Q: A tryptophan sits on a strand of this target, a Fis family transcriptional regulator, with helices nearby. How does the nanobody binder meet that surface?

Target: MKKSEKKINNQLLKALTEACEASLERFDGFVWLTHFVNYSHFPDSLSVVCIFDTNRQLDNLRHSDNAGSMAQLIKQTLSAQGIEIKDINKHIRFDTEEACKKENAGKWNLRFNQRSAYH

Starting binder: EVQLVESGGGLVQPGRSLTLSCAASGFTFSNVVMGWYRQAPGKQRELVAAIFGGSTNYADSVKGRFTISRDNAKNSIYLQMNSLRPEDTALYYCAAFPIISNEHYWGQGTQVTVSS

A: Every structure and binding outcome here is computed rather than measured. Numbering runs sequentially along each chain, without an antibody scheme. The tryptophan, target Trp32, meets binder Val33, Phe97 and His104. The binder's CDR2 loop lies along the target helix bearing Thr17, Cys20 and Glu21, while CDR3 reaches between that helix and the strand.

Q: Does the CDR3 mutant Ile99Tyr bind more tightly than the starting binder?

A: No, predicted binding is essentially unchanged. Ile99 rests against target Leu13, Leu16, Thr17 and Leu33. Tyrosine keeps all three leucines and hydrogen-bonds to target His35, so a large ring seems tolerated. The start remains the working design, which only an improvement replaces.

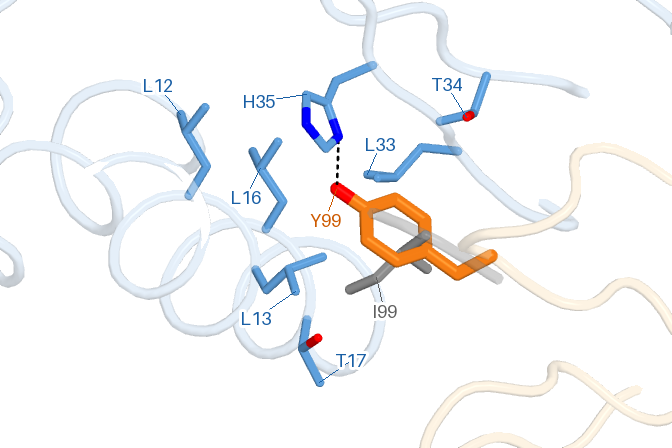
Binder Ile99Tyr, old side chain gray and new orange, with target residues including Leu13, Leu33 and His35 in blue. Only one of the repeated predictions is pictured each time, with dashes for its possible hydrogen bonds; the text follows the consensus of the predictions, so the two can differ.

Q: How does Ile99Ala affect binding?

A: It erodes predicted binding severely, leaving no reliable binding arrangement. A methyl group is probably too small to fill the space among the target's leucines.

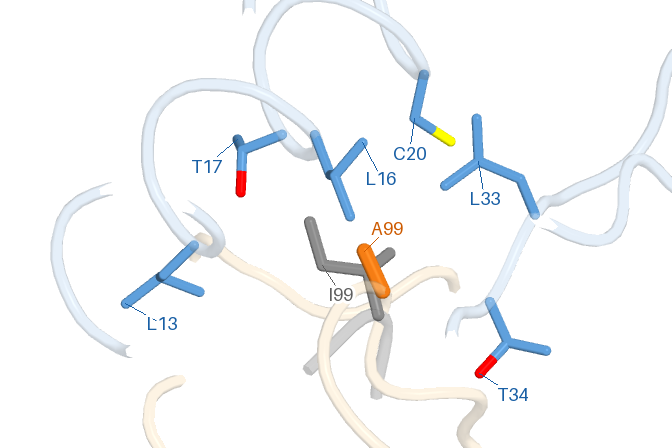
Ile99Ala with target Leu13, Leu16 and Leu33.

Q: How does Ser101Met, also in CDR3, compare with the working design?

A: It matches it closely in predicted affinity. Serine only grazes target Thr34, and methionine finds no lasting partner for its longer side chain.

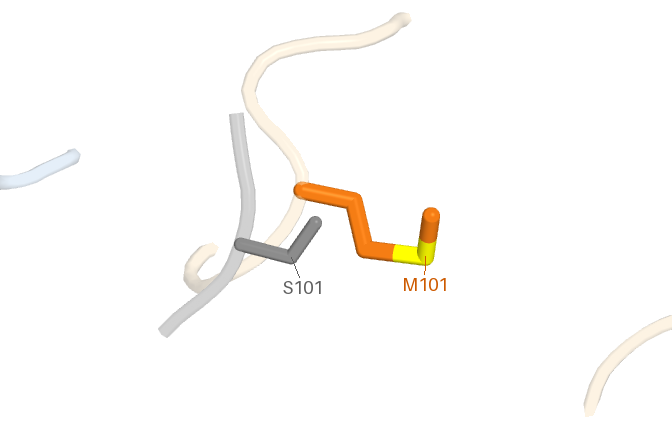
Ser101Met, with no target residue near enough to draw.

Q: Does Ile99Thr strengthen binding?

A: No, modelled binding gets weaker. Threonine touches target Cys20 but loses isoleucine's contacts, suggesting that a smaller, more polar group suits this hydrophobic patch poorly.

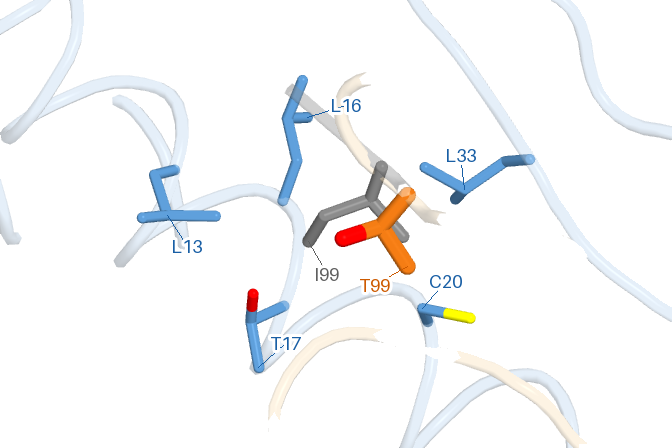
Ile99Thr with target Leu16, Cys20 and Leu33.

Q: Does Phe52Trp, in CDR2, push affinity up or down?

A: Down, by prediction. Tryptophan keeps phenylalanine's contacts with target Thr17, Cys20 and Glu21, adding Leu24 and a hydrogen bond to Glu21. However, binder Ser55 loses its hydrogen bonds to that helix, so the larger ring may disturb the loop.

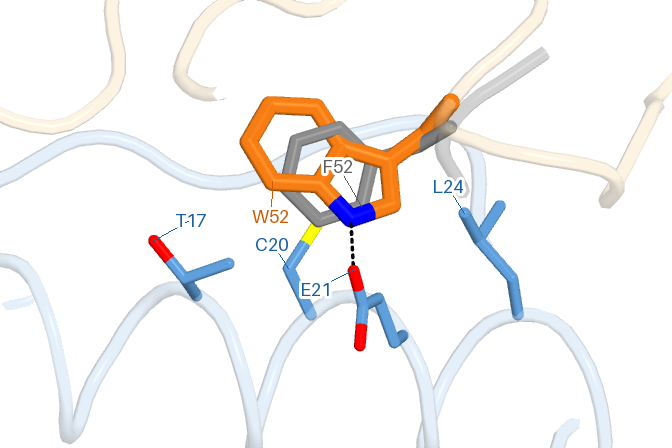
Phe52Trp with target Thr17, Cys20, Glu21 and Leu24.

Q: Is binding lower or higher after Phe97Asn in CDR3?

A: Much higher in the prediction, and this mutant becomes the working design. Both side chains lie against target Trp32, and binder framework Gln44 gains contact with target Glu98. That hardly explains so large a gain, though a smaller polar residue may fit more comfortably.

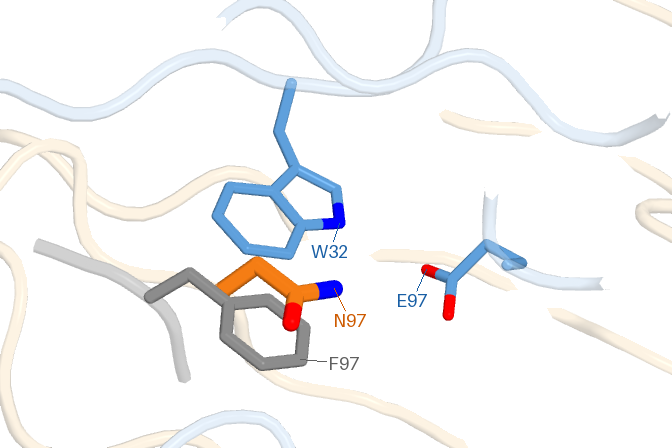
Phe97Asn with target Trp32 and Glu97.

Q: Does the CDR3 mutant Ile100Pro bind more tightly than that design?

A: No, computed binding is far weaker. Proline meets target Leu13 and His35, where isoleucine only brushes Leu13 and Thr34, but binder Ile99 loses target Leu13 and Thr17. Proline's rigid backbone may pull its neighbour out of place.

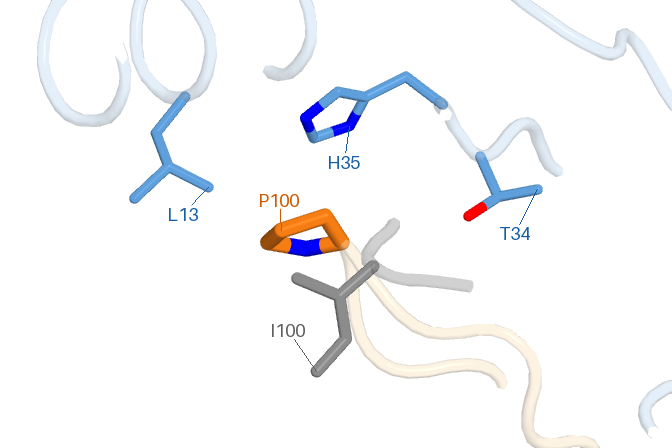
Ile100Pro with target Leu13, Thr34 and His35.

Q: What does Ser101Thr do to binding?

A: It erodes predicted binding. In this working design, Ser101 has a backbone hydrogen bond with target Thr34. Threonine loses it, perhaps because branching beside the backbone alters the loop's shape.

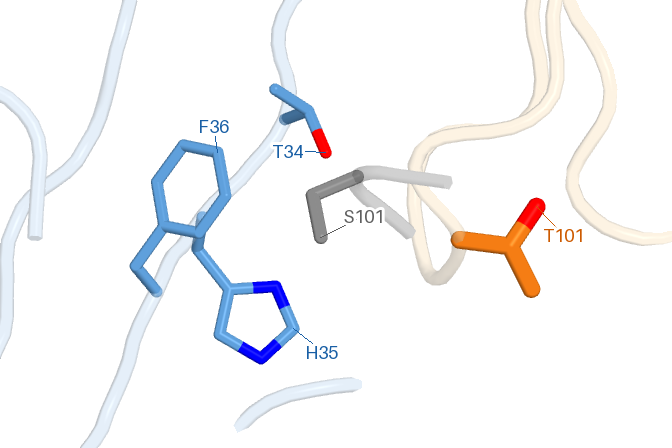
Ser101Thr with target Thr34, His35 and Phe36.

Q: How does a mutant with Ala50Tyr and Phe52Asn in CDR2, plus Asn97Met, compare?

A: It falls far short in predicted affinity, with no dependable placement on the target. It adds bulk near target Leu24 and Val31, removes the ring against the helix and replaces a partner of target Trp32. The blame cannot be divided.

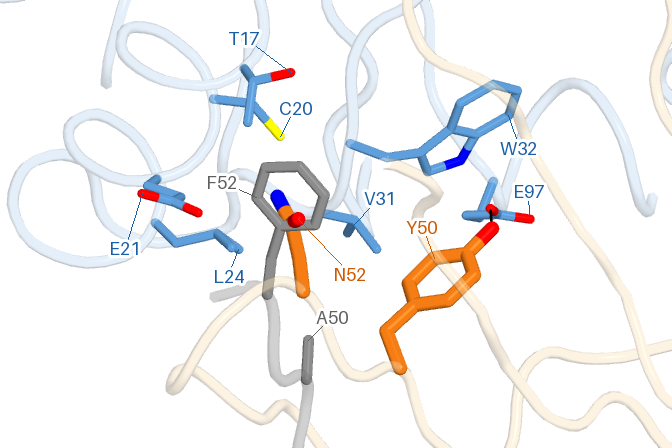
Phe52Asn and Ala50Tyr with target Cys20, Leu24 and Val31.

Q: Do Phe52Arg, Gly53Tyr and Ile99Tyr together strengthen binding?

A: No, predicted binding gets much weaker, and no convincing complex forms. Ile99Tyr alone is tolerated in the starting binder, which casts suspicion on the CDR2 changes near target Glu21 without proving them responsible.

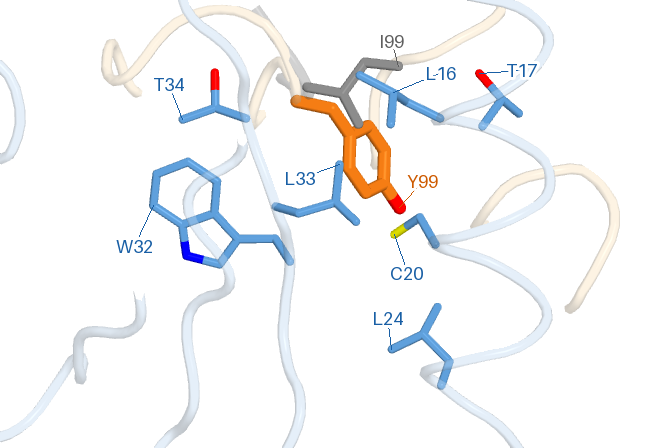
Ile99Tyr with target Leu16, Thr17 and Leu33.

Q: Do Thr56Ser in CDR2 and Pro98Ala and Asn102Thr in CDR3 move affinity up or down?

A: Down, as modelled. Binder positions 56 and 102 lose backbone hydrogen bonds with target Glu25 and Asn109, respectively. Position 98 stays marginal, while binder Ile99 loses target Leu33. Any of the changes could contribute.

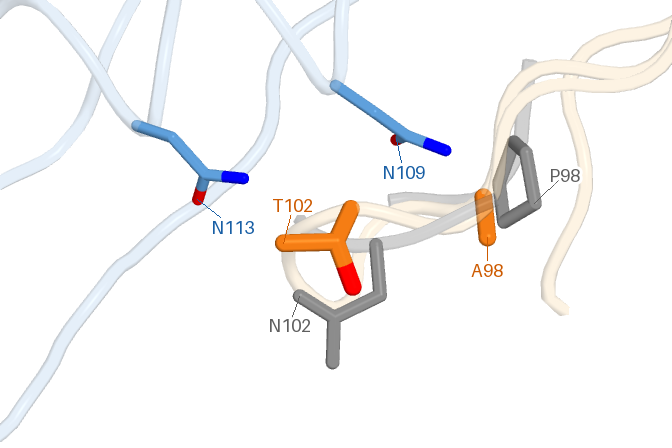
Asn102Thr and Pro98Ala with target Asn109 and Asn113.

Q: Is binding lower or higher with Ile51Tyr in CDR2?

A: Neither; it is predicted to be essentially the same. Both residues only skim target Leu24, so the ring adds no real packing.

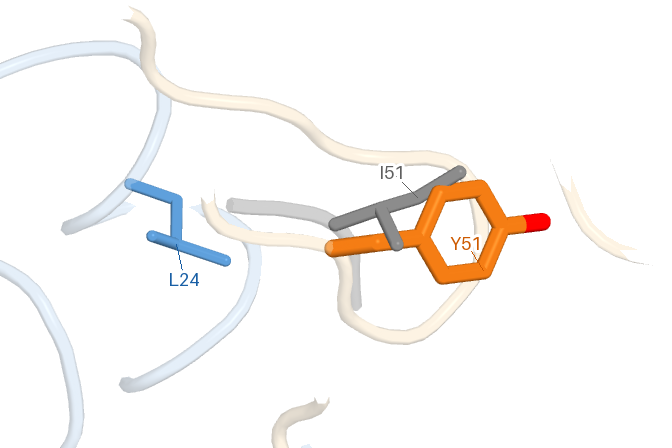
Ile51Tyr with target Leu24.

Q: Does a mutant combining Asn97Gly, Ser101Thr and His104Arg in CDR3 bind more tightly?

A: No, predicted binding is far weaker. Arginine keeps histidine's contacts with target Trp32 and Trp108 and forms a salt bridge with target Glu97, but binder Tyr37 loses its hold on that glutamate. Glycine scarcely reaches Trp32, and threonine again loses the bond to target Thr34. A new salt bridge need not offset losses elsewhere.

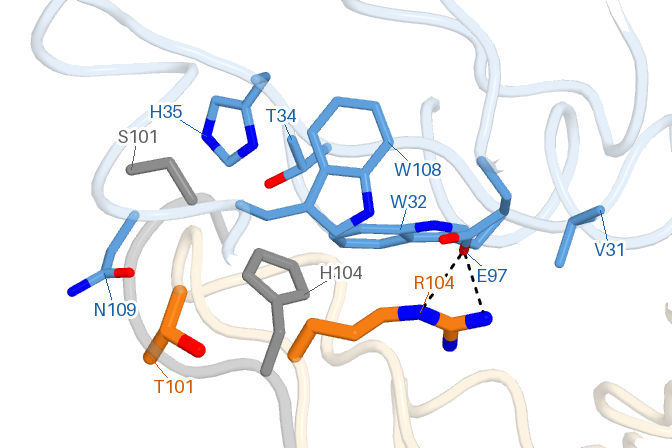
His104Arg and Ser101Thr with target Trp32, Thr34, Glu97 and Trp108.

Q: How do Gly54Ile in CDR2, Ile100Leu and Asn102Met affect binding?

A: They leave computed binding about as is. Leucine settles against target Leu13 and gains a backbone hydrogen bond with Thr34, while the other two positions lose theirs with target Glu21 and Asn109. Gains and losses may cancel.

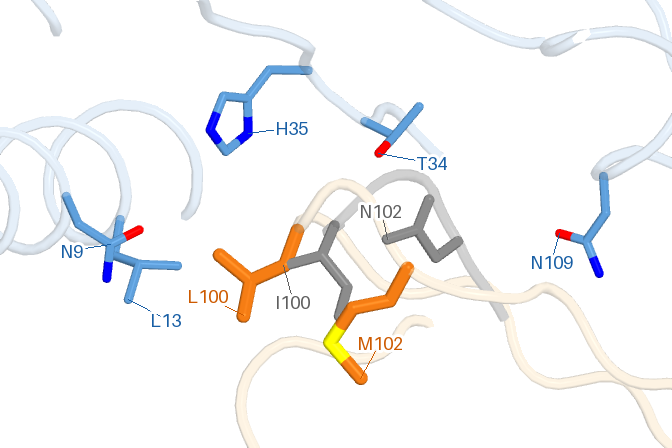
Ile100Leu and Asn102Met with target Leu13, Thr34 and Asn109.

Q: How does Phe52Leu compare with the working design?

A: It outperforms it in predicted affinity and is carried forward. Leucine keeps target Thr17, Cys20 and Glu21, and binder Ile99 now also reaches target Leu16 and Cys20. A smaller hydrophobic residue may let both loops sit better, consistent with tryptophan's poorer showing.

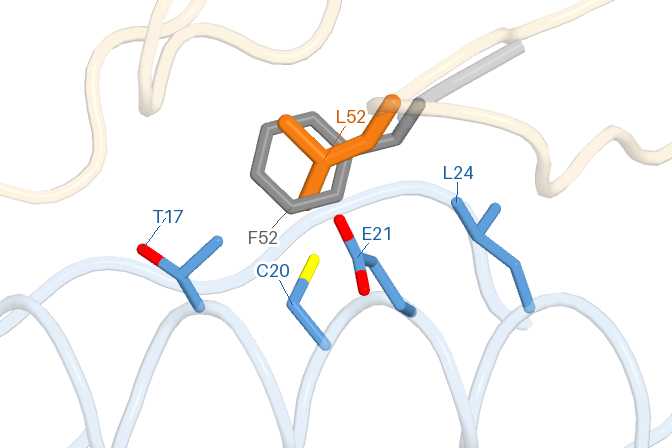
Phe52Leu with target Thr17, Cys20 and Glu21.

Q: Does Asn102Leu strengthen binding?

A: No, predicted binding stays about the same. Asparagine here hydrogen-bonds to target Thr34 and touches Phe36. Leucine does neither, but binder Ile100 and Ser101 pick up those partners, possibly compensating.

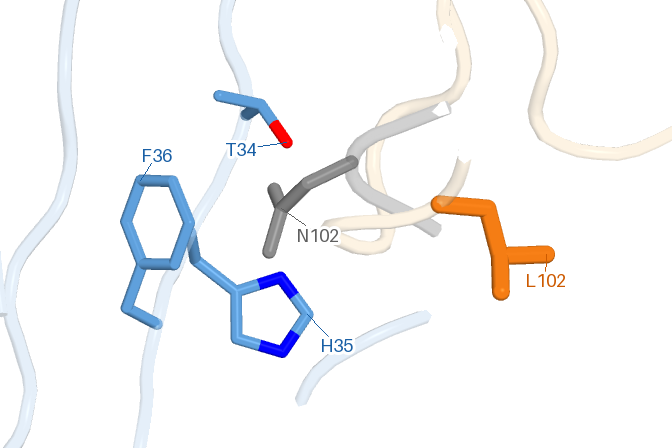
Asn102Leu with target Thr34, His35 and Phe36.

Q: Does Ile99Ser send affinity up or down?

A: Sharply down in the prediction, and the binder shifts on the target. Serine hydrogen-bonds to target Thr17, apparently a poor exchange for isoleucine's packing against Leu16, Thr17, Cys20 and Leu33.

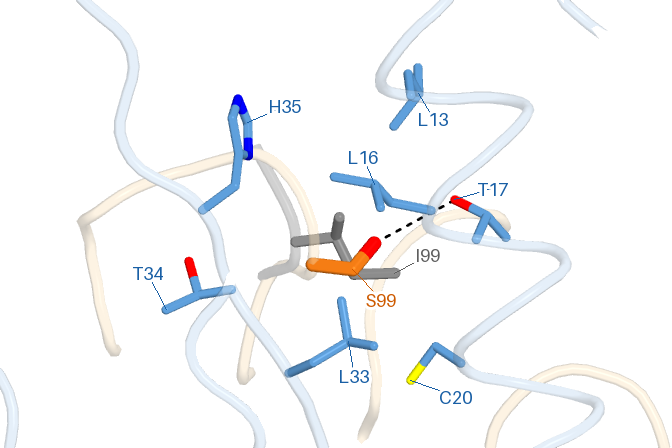
Ile99Ser with target Leu16, Thr17, Cys20 and Leu33.

Q: Is binding lower or higher after Asn97Gly, Ser101Thr and His104Glu?

A: Much lower, as computed. Glutamate hydrogen-bonds to target Trp108 but brings negative charge close to target Glu97, and glycine again largely gives up target Trp32. Repulsion may contribute, but the arginine version also fares badly, so the shared changes are suspects too.

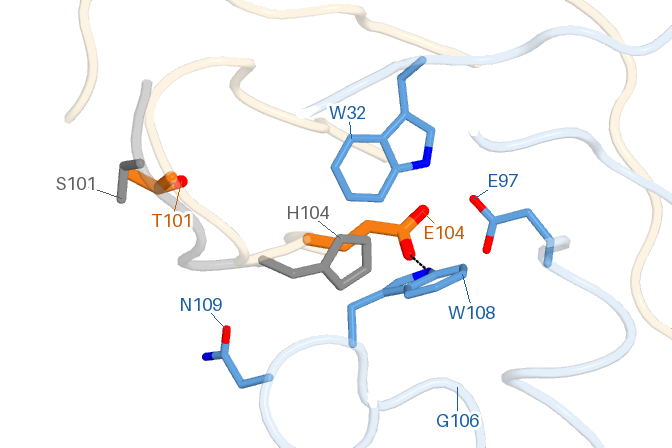
His104Glu and Ser101Thr with target Trp32, Glu97 and Trp108.

Q: How does the combination of Ile100Tyr, Asn102Gly and His104Ser compare?

A: It is predicted to outperform the working design and replaces it. Tyrosine keeps target Leu13 but loses His35. Glycine trades target Thr34 and Phe36 for a backbone-to-backbone hydrogen bond with Asn109, while serine keeps target Trp108 and drops histidine's bond with Asn109. Glycine's flexibility may help, but no change can be credited alone.

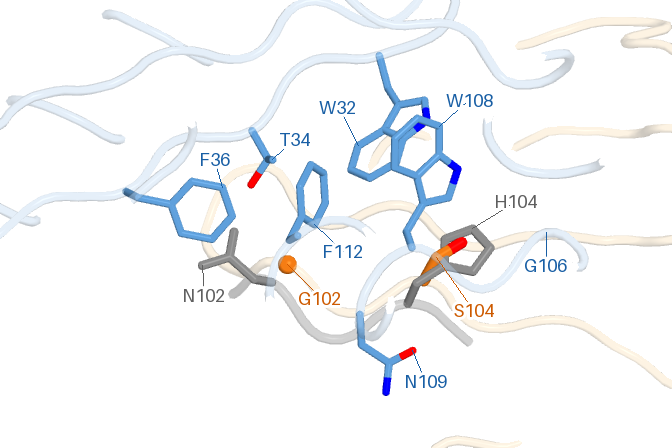
Asn102Gly and His104Ser with target Thr34, Trp108 and Asn109.

Q: Which design is best overall?

A: The one carrying Phe52Leu, Phe97Asn, Ile100Tyr, Asn102Gly and His104Ser. Its predicted binding is far better than the start's, and its interface is modelled with confidence.

Its sequence: EVQLVESGGGLVQPGRSLTLSCAASGFTFSNVVMGWYRQAPGKQRELVAAILGGSTNYADSVKGRFTISRDNAKNSIYLQMNSLRPEDTALYYCAANPIYSGESYWGQGTQVTVSS

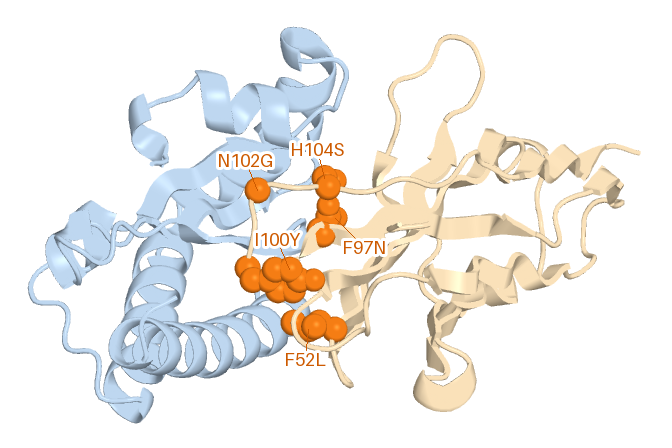
The whole final complex, target pale blue and binder pale orange, with side chains that differ from the start as orange spheres.

Q: What does this target want from a binder?

A: The predictions favor a sizeable, largely hydrophobic residue at binder position 99, against target Leu16 and Leu33. They prefer leucine to aromatic rings at binder 52, and asparagine to phenylalanine at binder 97, beside target Trp32. Tyr100, Gly102 and Ser104 are favored as a set, in a CDR3 held by backbone hydrogen bonds with target Thr34, His35 and Asn109. Binder framework Tyr37 and Leu47 also contact the target, though alternatives there are untested.

They disfavor small residues at binder 99, tryptophan at 52, proline at 100 and threonine at 101. Glycine at binder 97 and charge at 104 are doubtful, having appeared only in combinations that fare poorly.